The target is a cysteine-rich secretory protein family protein from Microbacterium sp. SA39.

Target sequence: MLAEVARAHSQDMADKAYFSHTSLDGRSPWDRLEAAGYSDGSGENIAAGQSTAQSVMSSWMNSAGHKANILNCDSTTMGVGIGHGGPHGIYWTQMFGRS

Starting nanobody, numbered sequentially along the chain: QVQLVESGGGVVQAGGSLRLSCAASGSGVIIDEMAWYRQAPGNVRRLVAAIDVASGIINYEDSVRGRFTISRDNAENTVSLQMNSLKPEDTAIYYCNVIFFSLSRRKLLHSWGQGTQVTVSS

Predicted structure:
């Protein structure tokens, strides 16, 4: 569930050449999760350009906001999705939930 | 909680310039993204420009690219939108938006400003 939504967002960012938590039509990460039937989202991290999961994780752990999402003890589930293309070549979305 | 104070809207002739500013304040939050959206009458709110705080990556709606510049002051958590070569179709209510992690809520949240009117006369 989370991984599918994350993959869709990553590919949307690649296809439409943008980099934001909010889709170009104004939908939030929670709106995207709700549309997929998931109501308990707790966080989202995004990245663009990194070619490996190690590089992405290192970048996220060096950022206070991204790190807070990862270390959030209330989050019990996580999914990651990749999209290819766009100006940065590769896009990553990591989504967290409480259930 | 994040409180947003917007300023800089107004009425200007086509070809003119305006600078919007939005100061974000709040305790126990980590700012992740700052953005400007706009809503013209009868339309949905749409992205104008956004900055990802960690990477510094900036996005612009195609119609404003080259005319608008978004910038951020890290020390004061202020985001600005310099709008040059304004056109009547830029007329809208402009909203500041911030995405942040709340330490107390332990969740990623967003906050919207009250909106500031920009009117471009021909």
């Amino acid at each position: 569930m989370l991984a599918e939504v994350a993959r869709a967002h990553s590919q949307d960012m690649a296809d439409k050449a943008y980099f934001s938590h909010t889709s170009l039509d104004g939908r939030s990460p929670w709106d995207r999760l709700e549309a997929a039937g998931y109501s308990d989202g707790s966080g989202e991290n995004i990245a663009a350009g990194q070619s490996t999961a190690q590089s992405v994780m290192s970048s996220w752990m060096n950022s206070a906001g991204h790190k807070a999402n990862i270390l959030n003890c209330d989050s019990t589930t996580m999914g990651v999705g990749i999209g290819h293309g766009g100006p940065h070549g590769i896009y990553w979305t990591q989504m967290f939930g409480r259930s | 909680q994040v409180q947003l104070v917007e300023s800089g809207g107004g009425v200007v002739q086509a070809g003119g310039s305006l600078r919007l500013s939005c100061a974000a304040s709040g305790s126990g939050v980590i700012i992740d993204e700052m953005a400007w959206y706009r809503q013209a009458p009868g339309n949905v709110r749409r992205l104008v420009a956004a900055i990802d705080v960690a990477s510094g990556i900036i996005n612009y709606e195609d119609s404003v690219r080259g005319r608008f510049t978004i910038s951020r002051d890290n020390a004061e958590n202020t985001v600005s939108l310099q709008m040059n070569s304004l056109k009547p179709e830029d007329t809208a209510i402009y909203y500041c938006n911030v995405i942040f992690f709340s330490l107390s809520r332990r969740k990623l949240l967003h906050s919207w400003g009250q909106g500031t009117q920009v009117t471009v006369s021909s």

Every structure and binding outcome here comes from computation, not experiment.

## Round 1: Asp32

Problem: What happens when the binder's CDR1 residue Asp32 is mutated to Glu?

Solution: The mutation is predicted to be neutral. Asp32 lies against target His21 and hydrogen-bonds to it, whereas the longer Glu meets target Gly65 and bonds to Asn69, apparently an even trade. The starting design remains the parent, the best design so far.

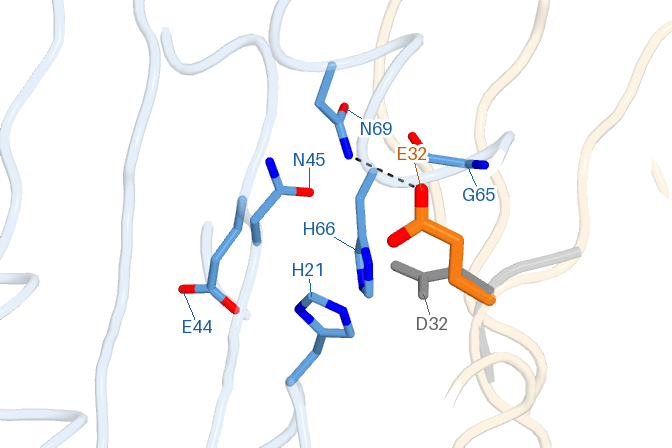
Asp32 to Glu near target His21, Gly65 and Asn69, with the old side chain gray, the new one orange and target residues blue. Throughout, dashed lines are the polar contacts of just the one model drawn; the text goes by what most predictions agree on, which may be fewer bonds.

## Round 2: Arg106

Problem: How does Arg106 to Met in CDR3 fare?

Solution: Computed binding goes down sharply, and the mutation is dropped. Arg106 forms a salt bridge with target Asp74, and its backbone hydrogen-bonds to target Asn72 and Arg98. The mutant cannot be placed reliably, but losing the charge pair is a plausible cause.

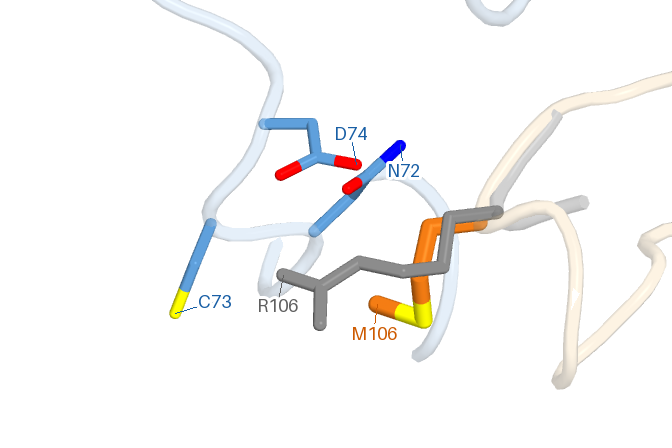
Arg106 to Met beside target Asn72, Cys73 and Asp74.

## Round 3: Leu108

Problem: What does Leu108 to Gln do in CDR3?

Solution: It is predicted to strengthen binding and joins the parent. Like Leu, Gln rests against target Trp30 and Gly43 and pairs its backbone with target Ser42. It adds a hydrogen bond to the target's Glu44 backbone, which may outweigh the loss of binder Asp32's bond to target His21.

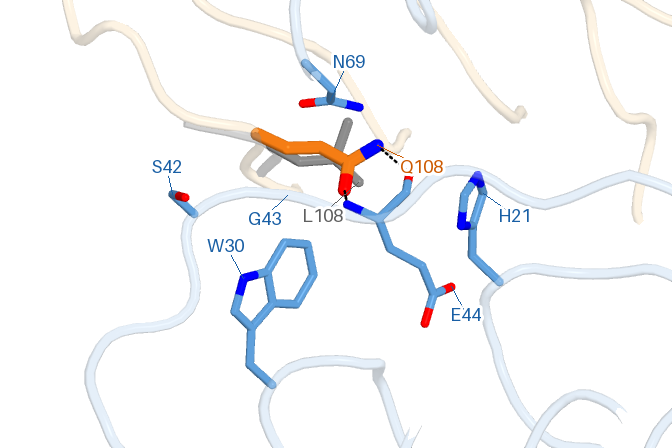
Leu108 to Gln among target Trp30, Ser42, Gly43 and Glu44.

## Round 4: Ile57

Problem: What is the effect of Ile57 to Thr in CDR2?

Solution: The design ranks worse, so Ile stays. Both residues contact target Phe19, but the smaller, polar Thr probably covers that aromatic ring less well.

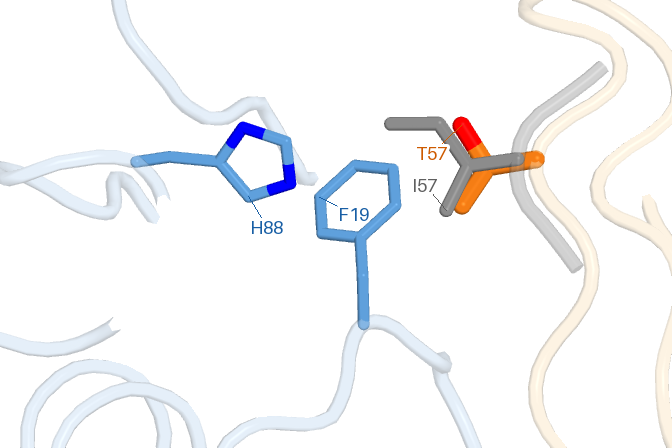
Ile57 to Thr near target Phe19 and His88.

## Round 5: Asp52

Problem: Does Asp52 to Asn in CDR2 change the prediction?

Solution: Computed binding holds level, and the parent is unchanged. The similarly shaped Asp and Asn both lie against target Phe19, suggesting that this contact does not need a negative charge.

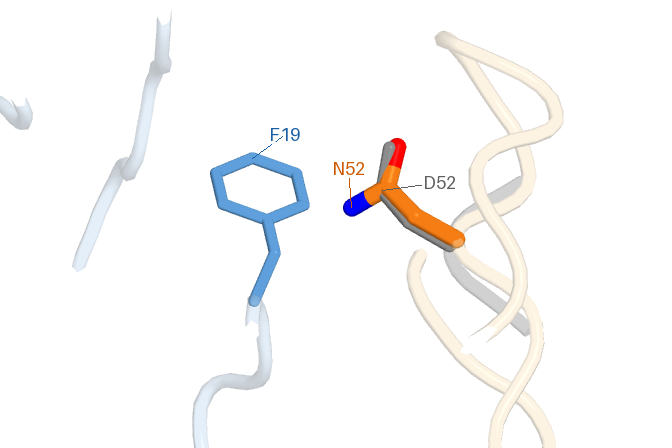
Asp52 to Asn beside target Phe19.

## Round 6: Ile30

Problem: How does Ile30 to Val in CDR1 compare with the parent?

Solution: It is predicted to weaken binding and is set aside. Both residues touch Ala64 and Gly65 on a target helix. With one carbon fewer, Val may fill the space over these small residues less fully.

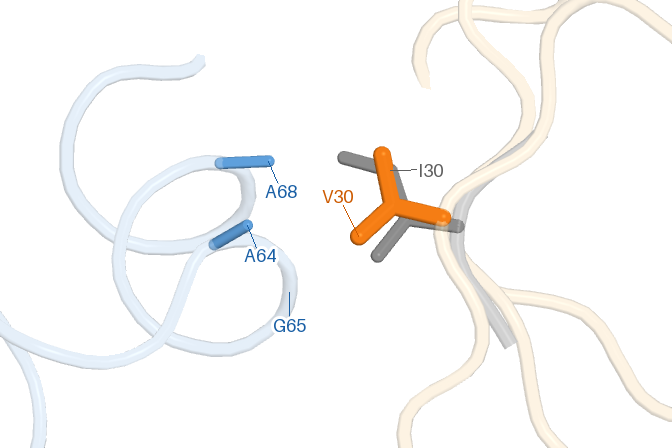
Ile30 to Val near target Ala64, Gly65 and Ala68.

## Round 7: Asp52 and Lys107

Problem: What follows from Asp52 to Lys in CDR2 together with Lys107 to Tyr in CDR3?

Solution: The pair is predicted to be deleterious and is discarded. The binder adopts a different pose, in which residue 52 leaves target Phe19 and finds no stable partner. Residue 107 moves from target Ser42 and Arg98 to His21, Pro29 and Trp30. Neither mutation can be blamed separately.

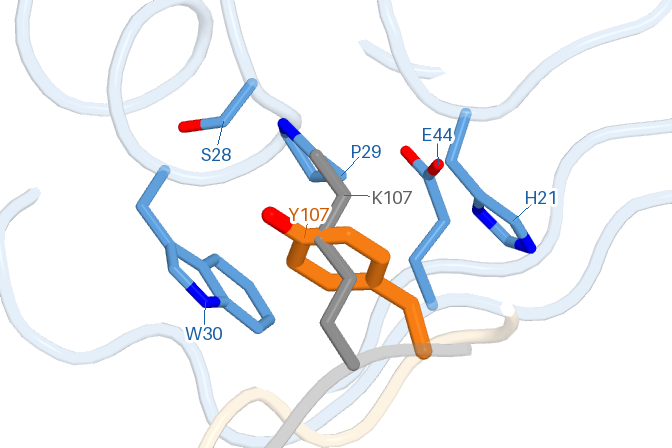
Lys107 to Tyr near target His21, Pro29 and Trp30, with the old binder superimposed on the new pose.

## Round 8: Ala50 and Phe101

Problem: How do Ala50 to Ser in CDR2 and Phe101 to Ile in CDR3 fare together?

Solution: The design ranks about level, and neither mutation is kept. Residue 50 only grazes target Ser20 in either form. Ile101 retains Phe's contacts with target Ala68, Asn69 and Asn72 and adds Gly65, so a ring may be unnecessary here. Binder His110 shifts from target Trp30 to Ser28.

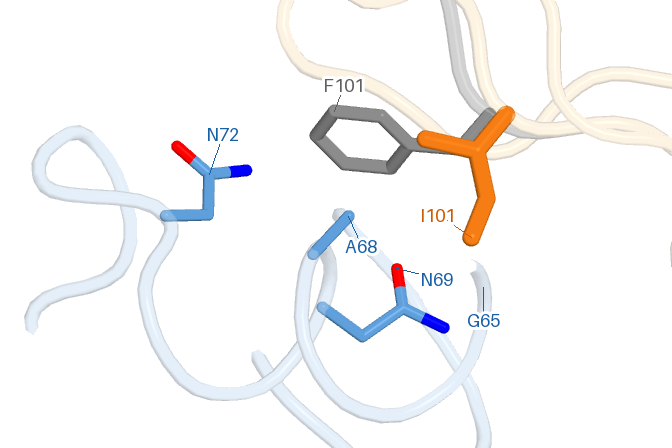
Phe101 to Ile against target Gly65, Ala68, Asn69 and Asn72.

## Round 9: Ile30

Problem: What does Ile30 to Leu do?

Solution: It is predicted to be neutral, and Ile stays. Leu keeps the contacts with target Ala64 and Gly65. Taken with the Val result, this suggests that size matters more here than branching.

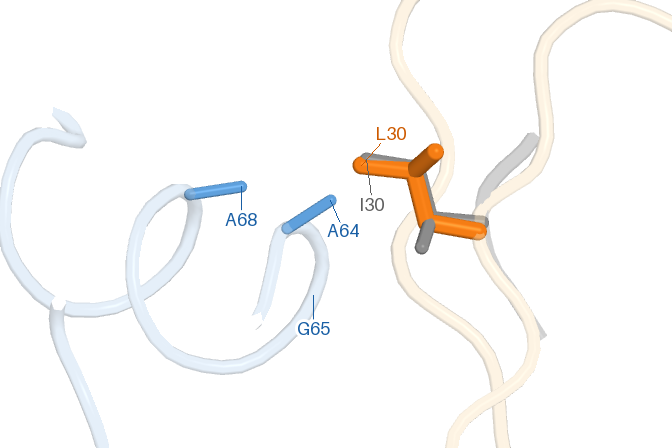
Ile30 to Leu near target Ala64, Gly65 and Ala68.

## Round 10: Asn59 and Lys107

Problem: What comes of combining Asn59 to Ser in CDR2 with Lys107 to Arg?

Solution: Computed binding goes up, and both mutations enter the parent. Ser59 packs less against target Phe19 but keeps the bond to its backbone and the contact with target Tyr18. Arg107 stays against target Ser42 and gains a hydrogen bond to the target's Gly41 backbone, despite the like charge of target Arg98 nearby. Framework Leu47 of the binder gains a backbone bond with target Leu24. The credit cannot be divided between the mutations.

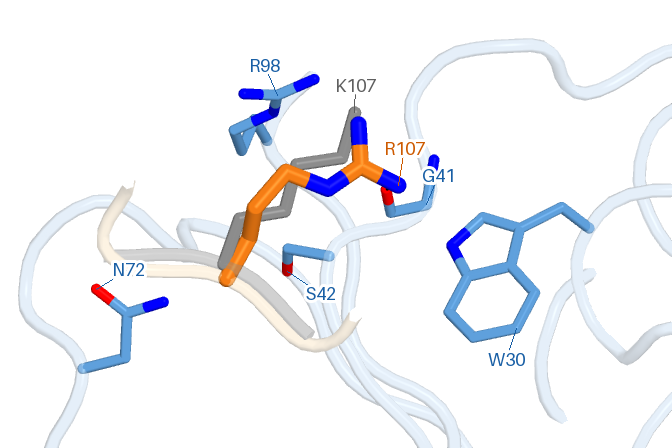
Lys107 to Arg near target Gly41, Ser42 and Arg98.

## Round 11: Ser55

Problem: How does Ser55 to Arg in CDR2 affect the design?

Solution: Computed binding is essentially unchanged, so the parent stands. Ser only brushes target Phe19, while Arg hydrogen-bonds to target Gln50 and the Ala48 backbone. Elsewhere, binder Leu47 meets target Tyr18 and binder Asn97 bonds to target Thr22. These added contacts do not explain the flat result.

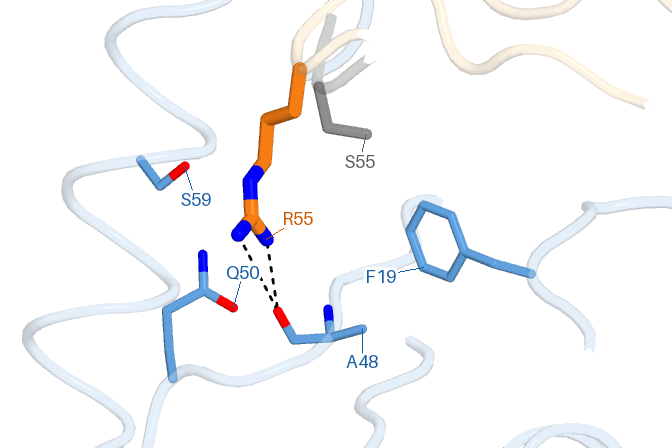
Ser55 to Arg near target Phe19, Ala48 and Gln50.

## Round 12: Arg107

Problem: What is the outcome of Arg107 to His?

Solution: The design ranks worse, and Arg is retained. His still touches target Ser42 and hydrogen-bonds to target Arg98, but loses the bond to the target's Gly41 backbone, perhaps the more valuable one.

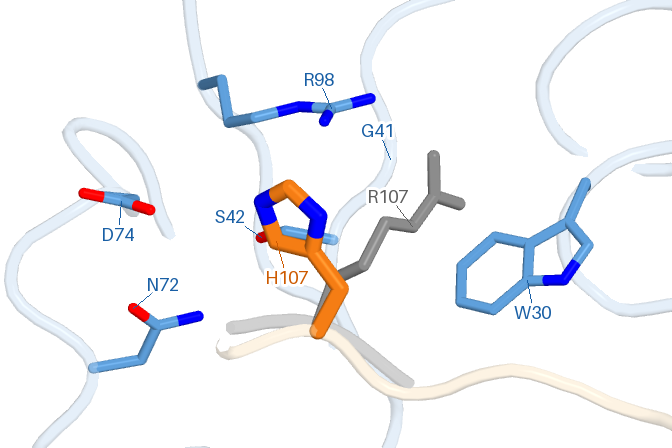
Arg107 to His near target Gly41, Ser42 and Arg98.

## Round 13: Ser55 and Arg107

Problem: What if Ser55 to Gly accompanies Arg107 to His?

Solution: The pair is predicted to weaken binding greatly and is rejected. Gly55 loses Ser's faint touch on target Phe19, and His107 contacts only target Ser42. Since His alone costs less, Gly probably adds to the loss, possibly by loosening CDR2.

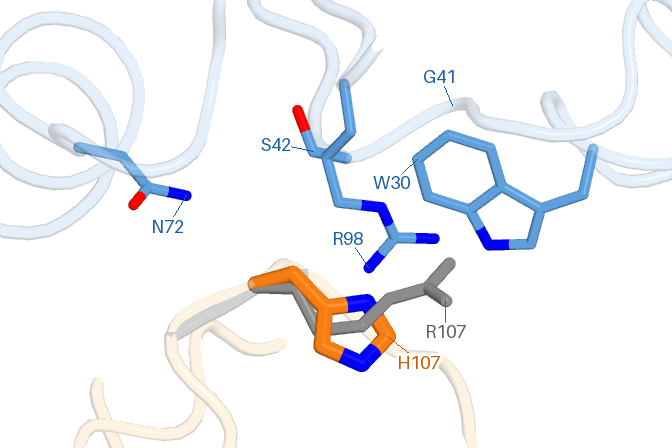
Arg107 to His, in the double mutant, near target Gly41, Ser42 and Arg98.

## Round 14: Arg107

Problem: How does Arg107 to Glu fare?

Solution: Computed binding goes down, and Arg stays. Glu forms a salt bridge with target Arg98 but gives up target Gly41 and Ser42. Those contacts appear to be worth more than the charge pair.

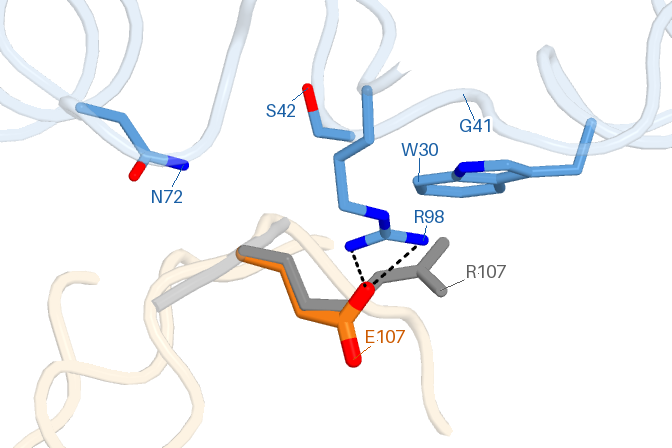
Arg107 to Glu near target Gly41, Ser42 and Arg98.

## Round 15: Asp32

Problem: What does Asp32 to Trp do?

Solution: It is predicted to be strongly deleterious and is dropped. In the parent, Asp32 only skims target His21, Gly65 and His66. The mutant has no trustworthy modelled pose. A space that accepts Asp or Glu may be too tight or too polar for an indole ring.

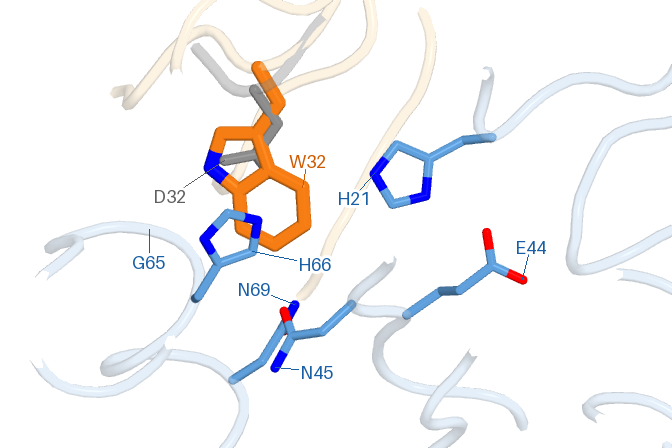
Asp32 to Trp near target His21, Gly65 and His66.

## Round 16: Ile99

Problem: What is the effect of Ile99 to Tyr in CDR3?

Solution: Computed binding goes up substantially, making this the new parent. Ile touches only target His21, whereas Tyr also reaches target Pro29 and hydrogen-bonds to Thr22. Binder Asn97 gains a bond to target Thr22, and binder Gln108 to target His21. A ring tipped with a hydroxyl seems to suit this partly polar site.

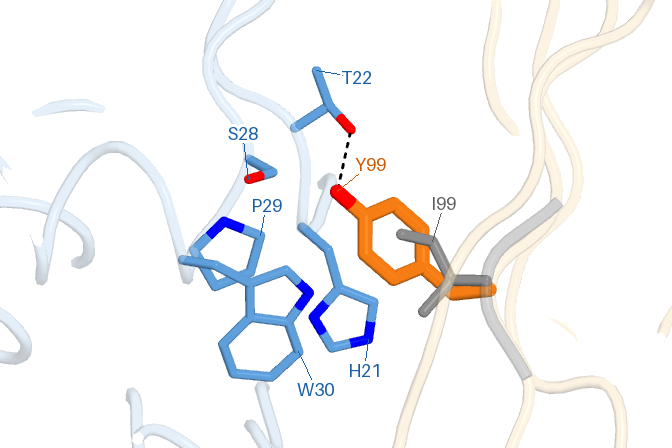
Ile99 to Tyr among target His21, Thr22 and Pro29.

## Round 17: Tyr99

Problem: How does Tyr99 to Leu compare?

Solution: The design ranks far worse, so Tyr stays. Like Ile, Leu contacts only target His21, losing Pro29 and the Thr22 bond. Binder Asn97 also loses its bond to target Thr22, and binder Ile57 leaves target His88. Aliphatic side chains apparently lack the reach and polarity this site favors.

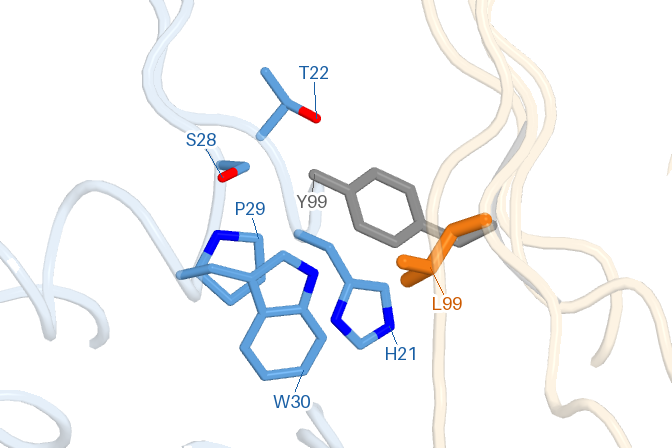
Tyr99 to Leu among target His21, Thr22 and Pro29.

## Round 18: Glu33 and Gln108

Problem: What results from Glu33 to Ser in CDR1 together with Gln108 to Arg?

Solution: Computed binding goes down steeply, and both are discarded. In the parent, Glu33 hydrogen-bonds to target Ser20 and the His21 backbone, while Gln108 bonds to target His21 and the Ser42 and Glu44 backbones. Ser may be too short or Arg too bulky, but the pose is uncertain and their effects cannot be separated.

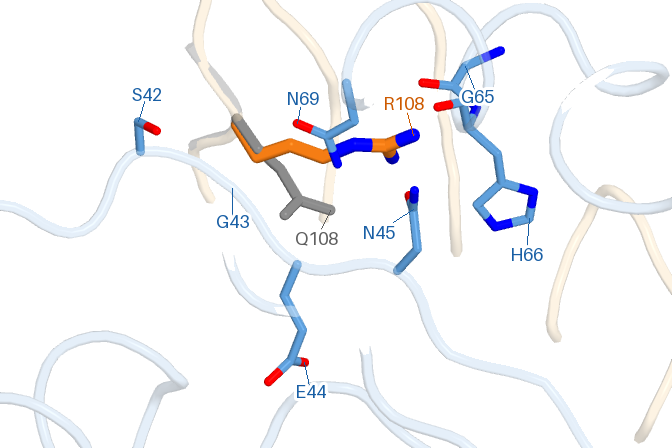
Gln108 to Arg near target Ser42, Gly43 and Glu44.

## What the predictions favor

The best design comes from round 16 and ranks far better than the start, with a confidently predicted interface. It carries Asn59 to Ser, Ile99 to Tyr, Lys107 to Arg and Leu108 to Gln.

Final sequence: QVQLVESGGGVVQAGGSLRLSCAASGSGVIIDEMAWYRQAPGNVRRLVAAIDVASGIISYEDSVRGRFTISRDNAENTVSLQMNSLKPEDTAIYYCNVYFFSLSRRRQLHSWGQGTQVTVSS

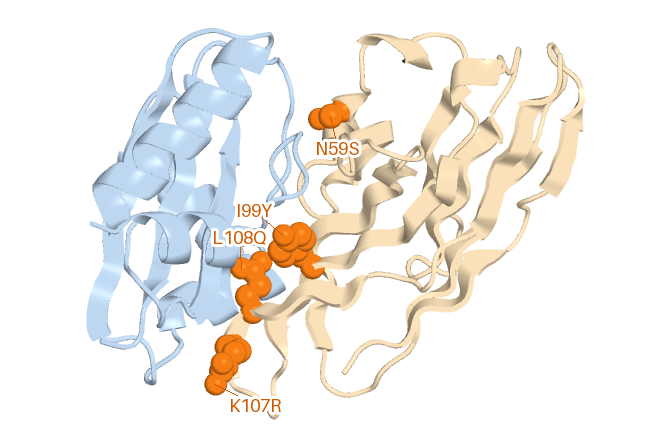
The final complex, with the target pale blue, the binder pale orange and side chains that differ from the start as orange spheres.

The predictions favor a binder that engages the target's Tyr18 to Leu24 loop. Binder Tyr99 is central, spanning target His21, Thr22 and Pro29, with binder Glu33, Tyr37, Leu47, Ser59 and Asn97 supplying further hydrogen bonds to the loop. Nonpolar bulk is preferred at binder position 57, against target Phe19, and at position 30, where Ile or Leu covers target Ala64 and Gly65.

Along CDR3, the predictions favor Arg106 paired with target Asp74, Arg107 beside target Ser42, and a Gln108 amide that bonds to the target's Glu44 backbone. They disfavor smaller residues at binder positions 30 and 57, Trp at 32, aliphatic residues at 99, Met at 106, and His or Glu at 107, even where these make a new polar contact.